# Reading a nanobody interface through its mutants

The target is a DUF503 domain-containing protein from Tissierellia.

Target sequence: MRVIAVNIIFRLYEVFSLKEKRSIKRKVIERIKNKFNISIAETGSMDSLTTLEISFSAVSNDYKHLDEIYQNVINFIESNFMLEIVDVQKEFL

Starting nanobody, numbered sequentially rather than by an antibody scheme: QLQLVESGGGLVQAGGSMRLSCAASRNIVDLIFGWHRQAPGKQRELVAKIGGDRAHYADSVKGRFTISRDNTKNTVYLQMNSLKVEDTAVYYCAAARKVYFPPYWGQGTQVTVSS

Structure prediction before any mutation:
Amino acid sequence: MRVIAVNIIFRLYEVFSLKEKRSIKRKVIERIKNKFNISIAETGSMDSLTTLEISFSAVSNDYKHLDEIYQNVINFIESNFMLEIVDVQKEFL
Amino acid sequence: QLQLVESGGGLVQAGGSMRLSCAASRNIVDLIFGWHRQAPGKQRELVAKIGGDRAHYADSVKGRFTISRDNTKNTVYLQMNSLKVEDTAVYYCAAARKVYFPPYWGQGTQVTVSS
């Protein structure tokens, strides 16, 4: 059993309320979850208007498959949103 | 439908400058524009975006790149100064009404920075 854990930090611009941030967060998570068989949630920076912190995980028997999922999720984000990724931390468990 | 056509790419020496253009097929006042790039074997990444008159930049290009828009020409520009070899990539123009909507994409223009 092999697991990947990924933490992604986005910088947000011109977000002036947590209600507005929550709308962005919901759409981002929903679209990723609909496309990929992964566990995903906001995992930090809950009160920040300038940062959105999302984590996801997946399980497989093959590190190559986990890396493909990682690459495909990042590619999906960069192709389907105009959000700035400022940090990505990836760990195999 | 929105069509985006990039132009202005090519070969440039390190330290040089280049200006990319993105022509839109319709009025752009209500759109957010982004310039993204993808180097060989790398993920596509947002490098600059502009909504209305406010521009934002990735840390890797801040101070060197300037995004601007001309609504009368339905065109968005990326001025790239102090170019580095690591800026070598295909550059794509993207547009959407919201950052969380699927963007319309251009076809891309190659920028190659030689040492």

Every structure and binding change described here is a computational prediction, not an experimental observation.

## 1. Positions 32 and 99

The binder's Ile32 and Val99 both rest against target Met82; Val99 also hydrogen-bonds to it, backbone to backbone, and touches target Leu83. Would changing isoleucine 32 to tyrosine and valine 99 to isoleucine give a mutant preferred over our reference, the starting design?

No, the reference is predicted to bind better. The mutant cannot be placed reliably on the target. Larger side chains may crowd Met82, but we cannot blame either substitution alone.

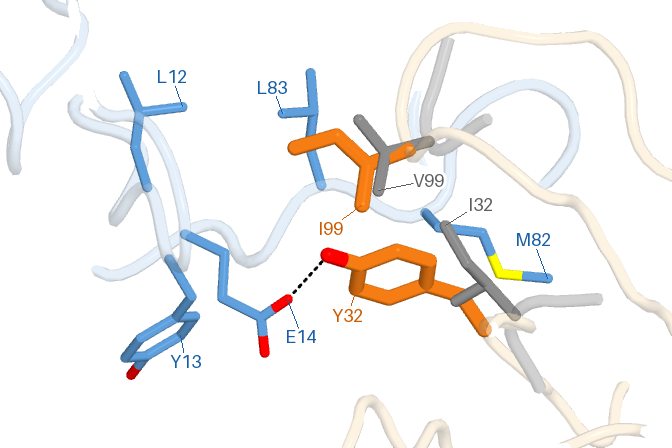
Isoleucine 32 to tyrosine and valine 99 to isoleucine near target Met82 and Leu83, with old side chains gray, new ones orange and target residues blue. Each close-up shows one of several predicted models, with close polar atoms joined by dashes; the description keeps to bonds found in a majority of the models.

## 2. Position 56

In CDR2, His56 lies against target Tyr13 and hydrogen-bonds to target Glu14. Is changing histidine 56 to asparagine likely to gain or lose affinity?

A loss is predicted. No dependable bound structure emerges, though asparagine may be too small to serve both partners.

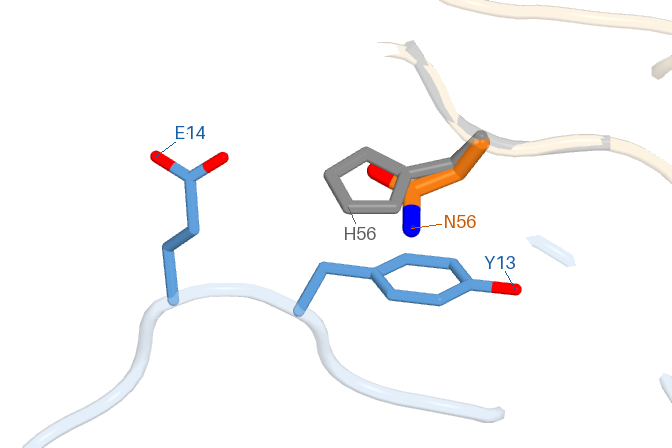
Histidine 56 to asparagine, overlaid on the reference pose beside target Tyr13 and Glu14.

## 3. Position 103

In CDR3, Pro103 nestles against target Asn80 and Met82. Could changing proline 103 to lysine weaken the interaction?

Yes, predicted binding falls sharply. The mutant's placement is uncertain, but a long, charged chain plausibly suits this spot less than a compact, rigid ring.

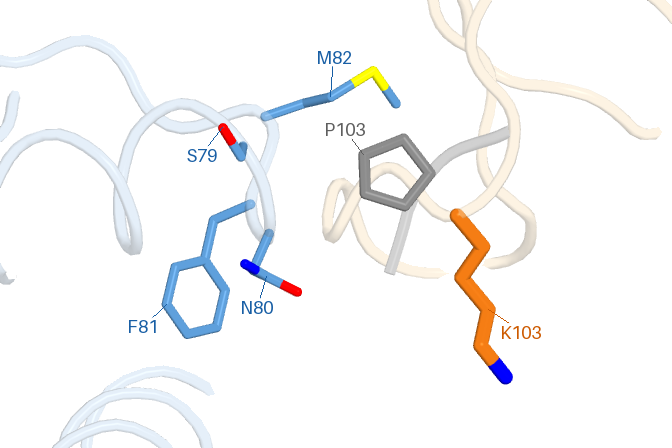
Proline 103 to lysine, overlaid on the reference pose beside target Asn80 and Met82.

## 4. Position 101

The binder's Phe101 only grazes target Arg31 and Asn80. Can you tell whether changing phenylalanine 101 to glycine improves or worsens binding?

Neither; the prediction looks neutral. Glycine keeps the same marginal contacts, suggesting that the ring contributes little. We keep the reference.

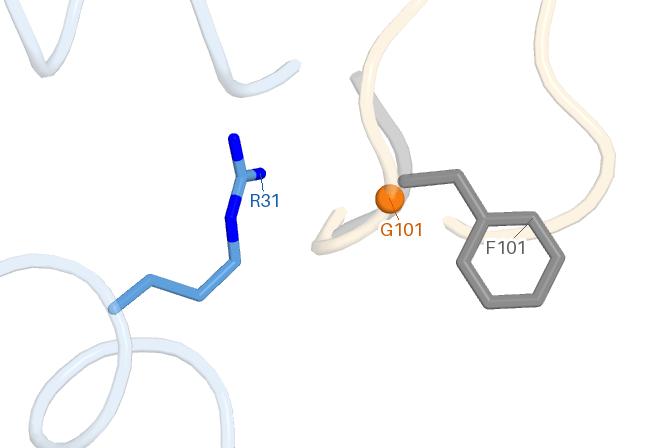
Phenylalanine 101 to glycine near target Arg31.

## 5. Positions 101 and 103

Suppose we change phenylalanine 101 to glycine, at the fringe near target Arg31, and proline 103 to alanine, against target Asn80 and Met82. Should we expect the binder to improve?

No, expect a decline. There is no trustworthy pose, but since the glycine was neutral alone, losing the proline is the likelier cause.

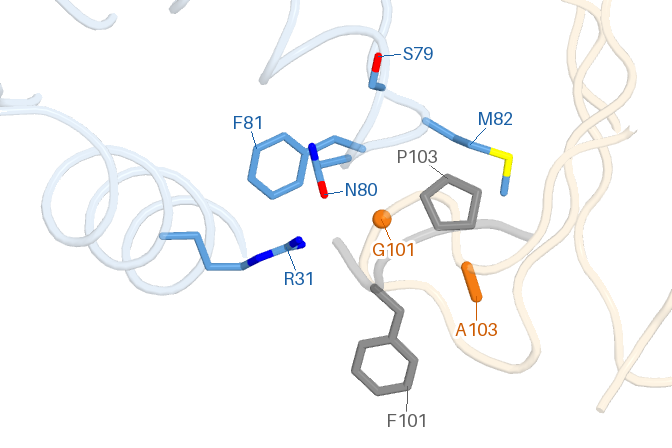
Phenylalanine 101 to glycine and proline 103 to alanine, overlaid on the reference pose near target Arg31, Asn80 and Met82.

## 6. Positions 56 and 103

Now we change histidine 56 to tryptophan, facing target Tyr13 and Glu14, and proline 103 to leucine, facing target Asn80 and Met82. Would this mutant be preferred?

No, the reference has better computed binding. The new contacts are uncertain, and as both positions have already been sensitive, either substitution could be responsible.

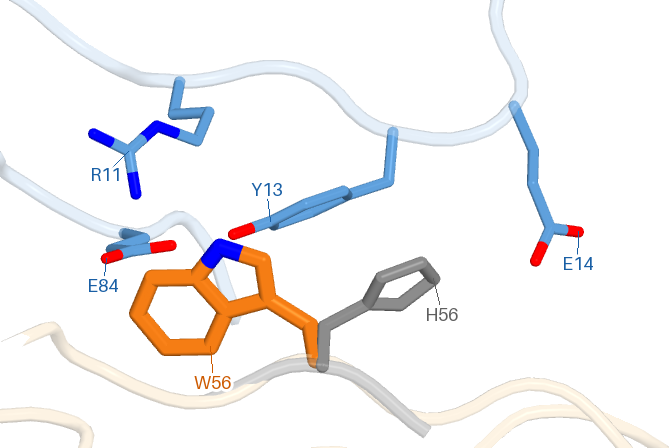
Histidine 56 to tryptophan, overlaid on the reference pose near target Tyr13 and Glu14.

## 7. Position 102

The binder's Pro102 leans on target Arg31. Could changing proline 102 to glycine weaken the interaction?

Yes, the modelled interaction weakens. Without a reliable pose, we can only infer that glycine removes a contact surface and loosens CDR3.

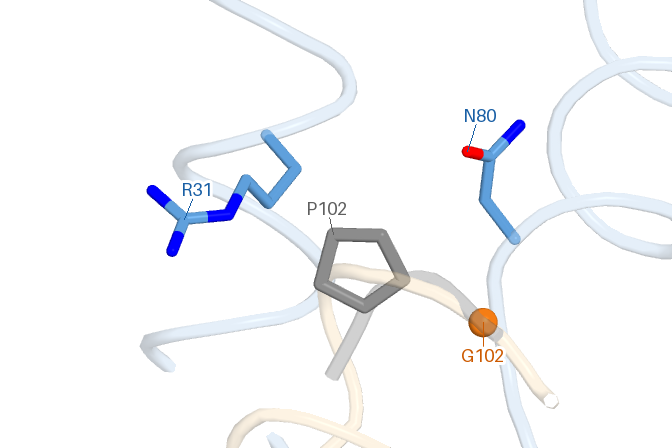
Proline 102 to glycine near target Arg31 and Asn80.

## 8. Position 101

Return to the binder's Phe101, which skims target Arg31 and Asn80. Does changing phenylalanine 101 to aspartate improve or worsen binding?

It improves predicted binding, and this mutant becomes the reference. Asp101 only brushes target Arg31, Asn80 and Phe81, while binder Val99 gains contact with target Ile24. The short acidic side chain may benefit from Arg31's positive charge, although no salt bridge appears.

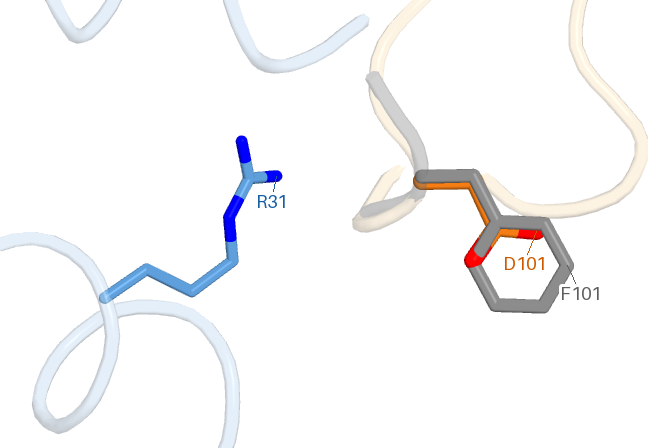
Phenylalanine 101 to aspartate near target Arg31.

## 9. Position 51

In CDR2, Gly51 scarcely reaches target Glu14. If we change glycine 51 to arginine, should we expect improvement?

Yes, improvement is expected, and Arg51 joins Asp101 in the reference. Its contact with Glu14 remains faint, so packing does not explain the gain; longer-range charge attraction might.

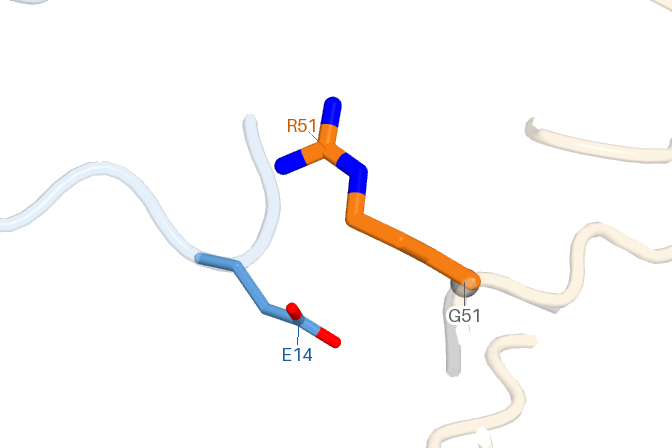
Glycine 51 to arginine near target Glu14.

## 10. Position 101

The binder's Asp101 sits just within reach of target Arg31, Asn80 and Phe81. Should we expect a better binder from changing aspartate 101 to tyrosine?

No, a decline is predicted. Tyrosine makes the same glancing contacts, which suggests that aspartate helps through its charge rather than through packing.

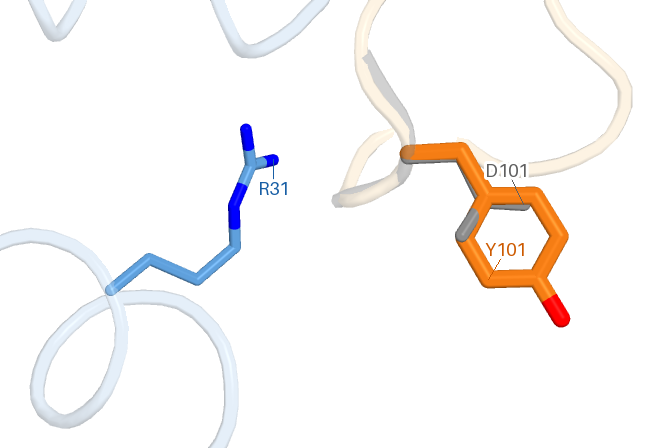
Aspartate 101 to tyrosine near target Arg31.

## 11. Position 103

The binder's Pro103 still sits against target Asn80 and Met82. Would changing proline 103 to valine be preferred for engaging the target?

No, the reference is predicted to bind better. Valine keeps both contacts and adds target Phe81, and binder Lys62 is no longer close to the like-charged target Arg11. These apparent benefits do not explain the decline; perhaps proline's backbone constraint matters more.

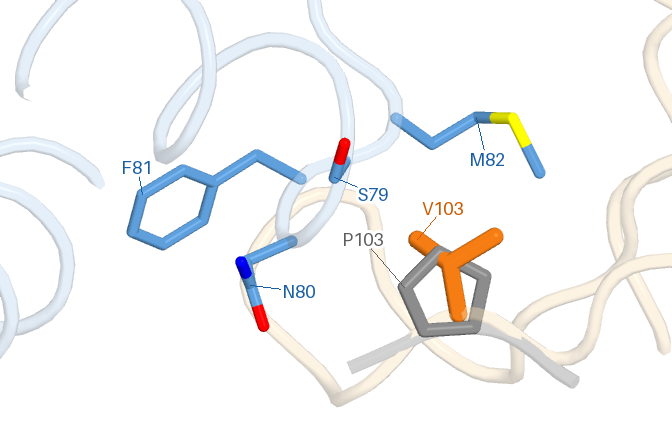
Proline 103 to valine beside target Asn80, Phe81 and Met82.

## 12. Positions 33 and 54

In the reference, binder Phe33 hardly meets target Met82, while binder Arg54 lies against target Glu14 and forms a salt bridge with it. Are we likely to gain or lose affinity by changing phenylalanine 33 to valine and arginine 54 to lysine?

A gain is predicted, and both substitutions enter the reference. Lys54 stays against Glu14 without the salt bridge, Val33 remains marginal, and binder Ala94 now contacts Met82. The surface may settle better around that methionine, but neither substitution can be credited alone.

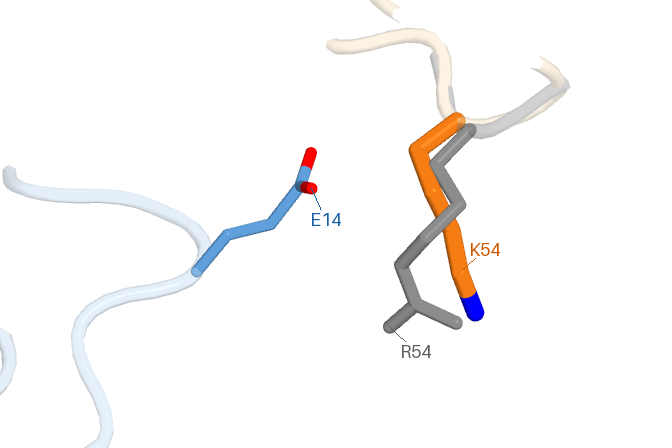
Arginine 54 to lysine beside target Glu14.

## 13. Positions 100 and 101

The binder's Tyr100 presses against target Ile24, Lys27 and Phe81, and its backbone hydrogen-bonds to target Arg31. Neighboring Asp101 grazes target Arg31, Asn80 and Phe81. Could changing tyrosine 100 to phenylalanine and aspartate 101 to glutamate weaken the interaction?

Yes, and the predicted loss is large. Both positions keep their contacts, and binder His36 even gains one with target Met82, so the contacts offer no explanation. The missing hydroxyl, the longer acid or both could matter.

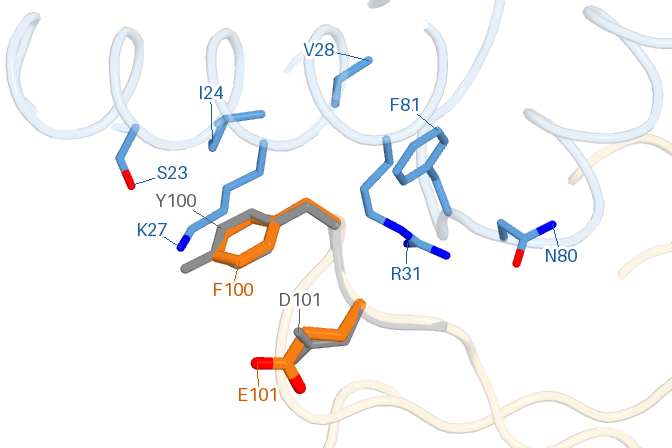
Tyrosine 100 to phenylalanine and aspartate 101 to glutamate near target Ile24, Lys27, Arg31 and Phe81.

## 14. Positions 95 and 103

The binder's Ala95 lightly brushes target Met82, while its Pro103 rests on that methionine and target Asn80. Can you tell whether changing alanine 95 to serine and proline 103 to leucine improves or worsens binding?

It worsens computed binding. Ser95 stays peripheral, and Leu103 adds target Phe81. Binder Gln43 gains target Asn75 and binder Leu46 gains target Met82 and Leu83, but binder Ala94 and Ala96 both lose Met82. Replacing proline may reshape CDR3, though serine could contribute.

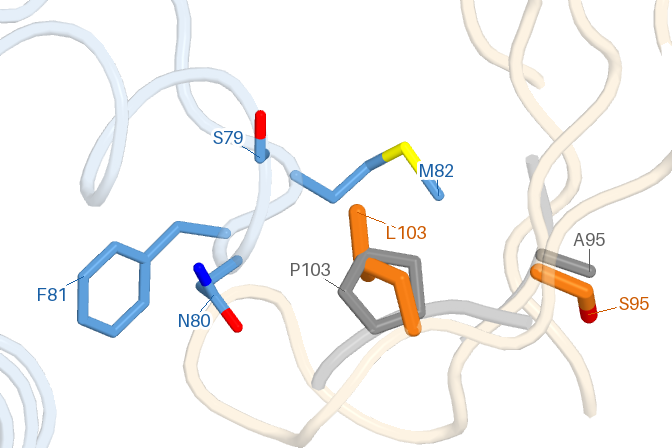
Alanine 95 to serine and proline 103 to leucine near target Asn80, Phe81 and Met82.

## 15. Position 56

Recall that binder His56 engages target Tyr13 and Glu14. If we change histidine 56 to isoleucine, should the binder improve?

No, expect a steep decline. Isoleucine still touches Tyr13, but the hydrogen bond to Glu14 disappears, and binder Lys49 loses its own Tyr13 contact. Since asparagine also fared worse, histidine's combination of a compact ring and hydrogen bonding probably matters.

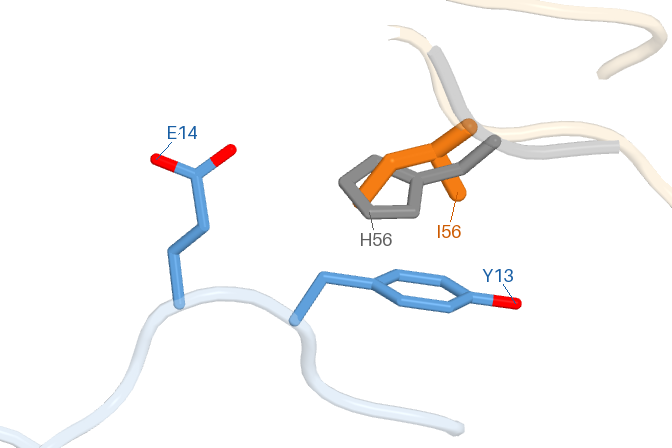
Histidine 56 to isoleucine beside target Tyr13 and Glu14.

## 16. Position 29

In CDR1, Val29 makes no lasting contact with the target. Would changing valine 29 to alanine be preferred over the reference?

No, neither is predicted to bind better, and the reference stays. Alanine also lacks a steady partner, presumably why the substitution matters so little.

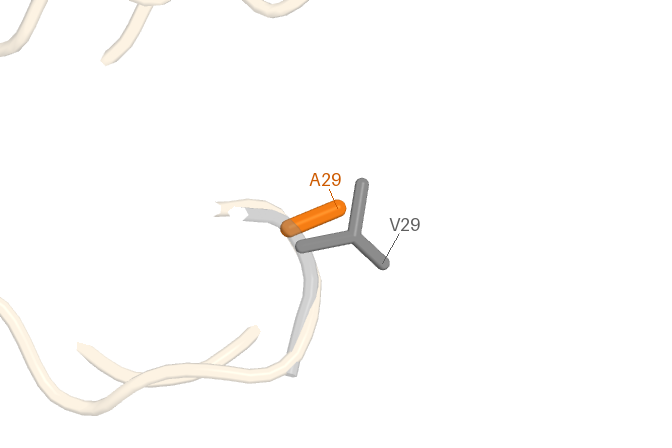
Valine 29 to alanine, with no target residue near enough to draw.

## 17. Position 58

The binder's Ala58 only just reaches target Glu84. Is changing alanine 58 to valine likely to gain or lose affinity?

Likely neither; predicted affinity holds, and we retain alanine. Valine does settle against Glu84, but a nonpolar contact with a charged residue may be worth little.

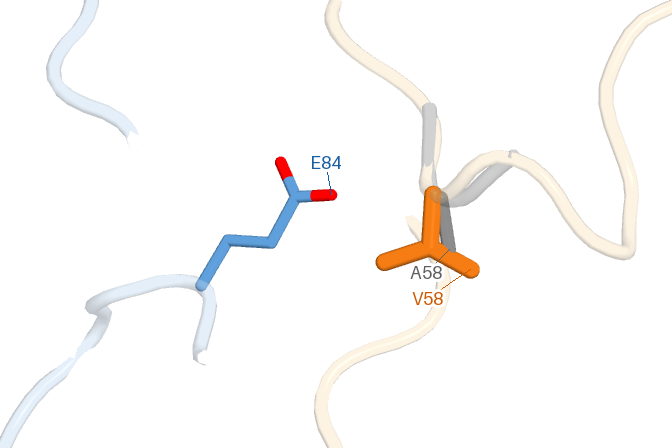
Alanine 58 to valine beside target Glu84.

## What the predictions favor

The best design is mutant 12, predicted to bind far better than the start. It carries phenylalanine 33 to valine, glycine 51 to arginine, arginine 54 to lysine and phenylalanine 101 to aspartate, and its interface is modelled with confidence.

Final sequence: QLQLVESGGGLVQAGGSMRLSCAASRNIVDLIVGWHRQAPGKQRELVAKIRGDKAHYADSVKGRFTISRDNTKNTVYLQMNSLKVEDTAVYYCAAARKVYDPPYWGQGTQVTVSS

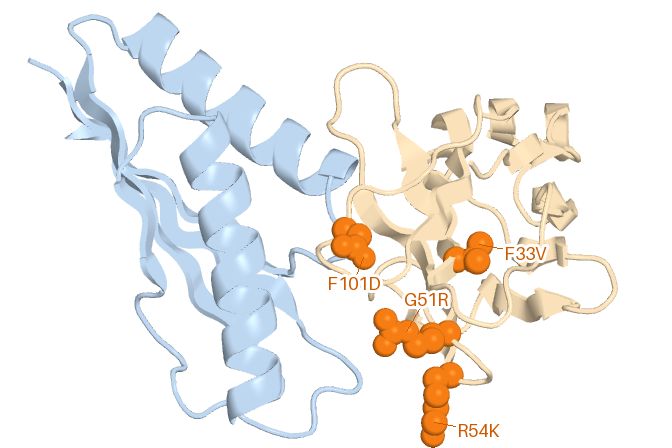
The final complex, with the target pale blue, the binder pale orange and side chains that differ from the start as orange spheres.

The predictions favor a nonpolar cradle for target Met82, built from binder Ile32, Ala94, Ala96, Val99 and Pro103. Beside it, binder Tyr100 covers target Ile24, Lys27 and Phe81, and binder Pro102 meets target Arg31. Framework residues add polar contacts, untested by substitution: Gln43 to target Gln71, Asp59 to target Arg11, and Trp105 to the backbone of target Ser79.

Facing target Tyr13 and Glu14, the predictions favor histidine at binder position 56, with positive side chains nearby at 49, 51 and 54. The lysine at 54 is supported only together with valine at 33. Near target Arg31, they favor aspartate at binder position 101 over an aromatic ring.

They argue against replacing the binder's His56, Pro102 or Pro103, enlarging its positions 32 and 99 together, or pairing Phe100 with Glu101. Extra contacts alone are a poor guide here, and charge and loop shape appear to count as well.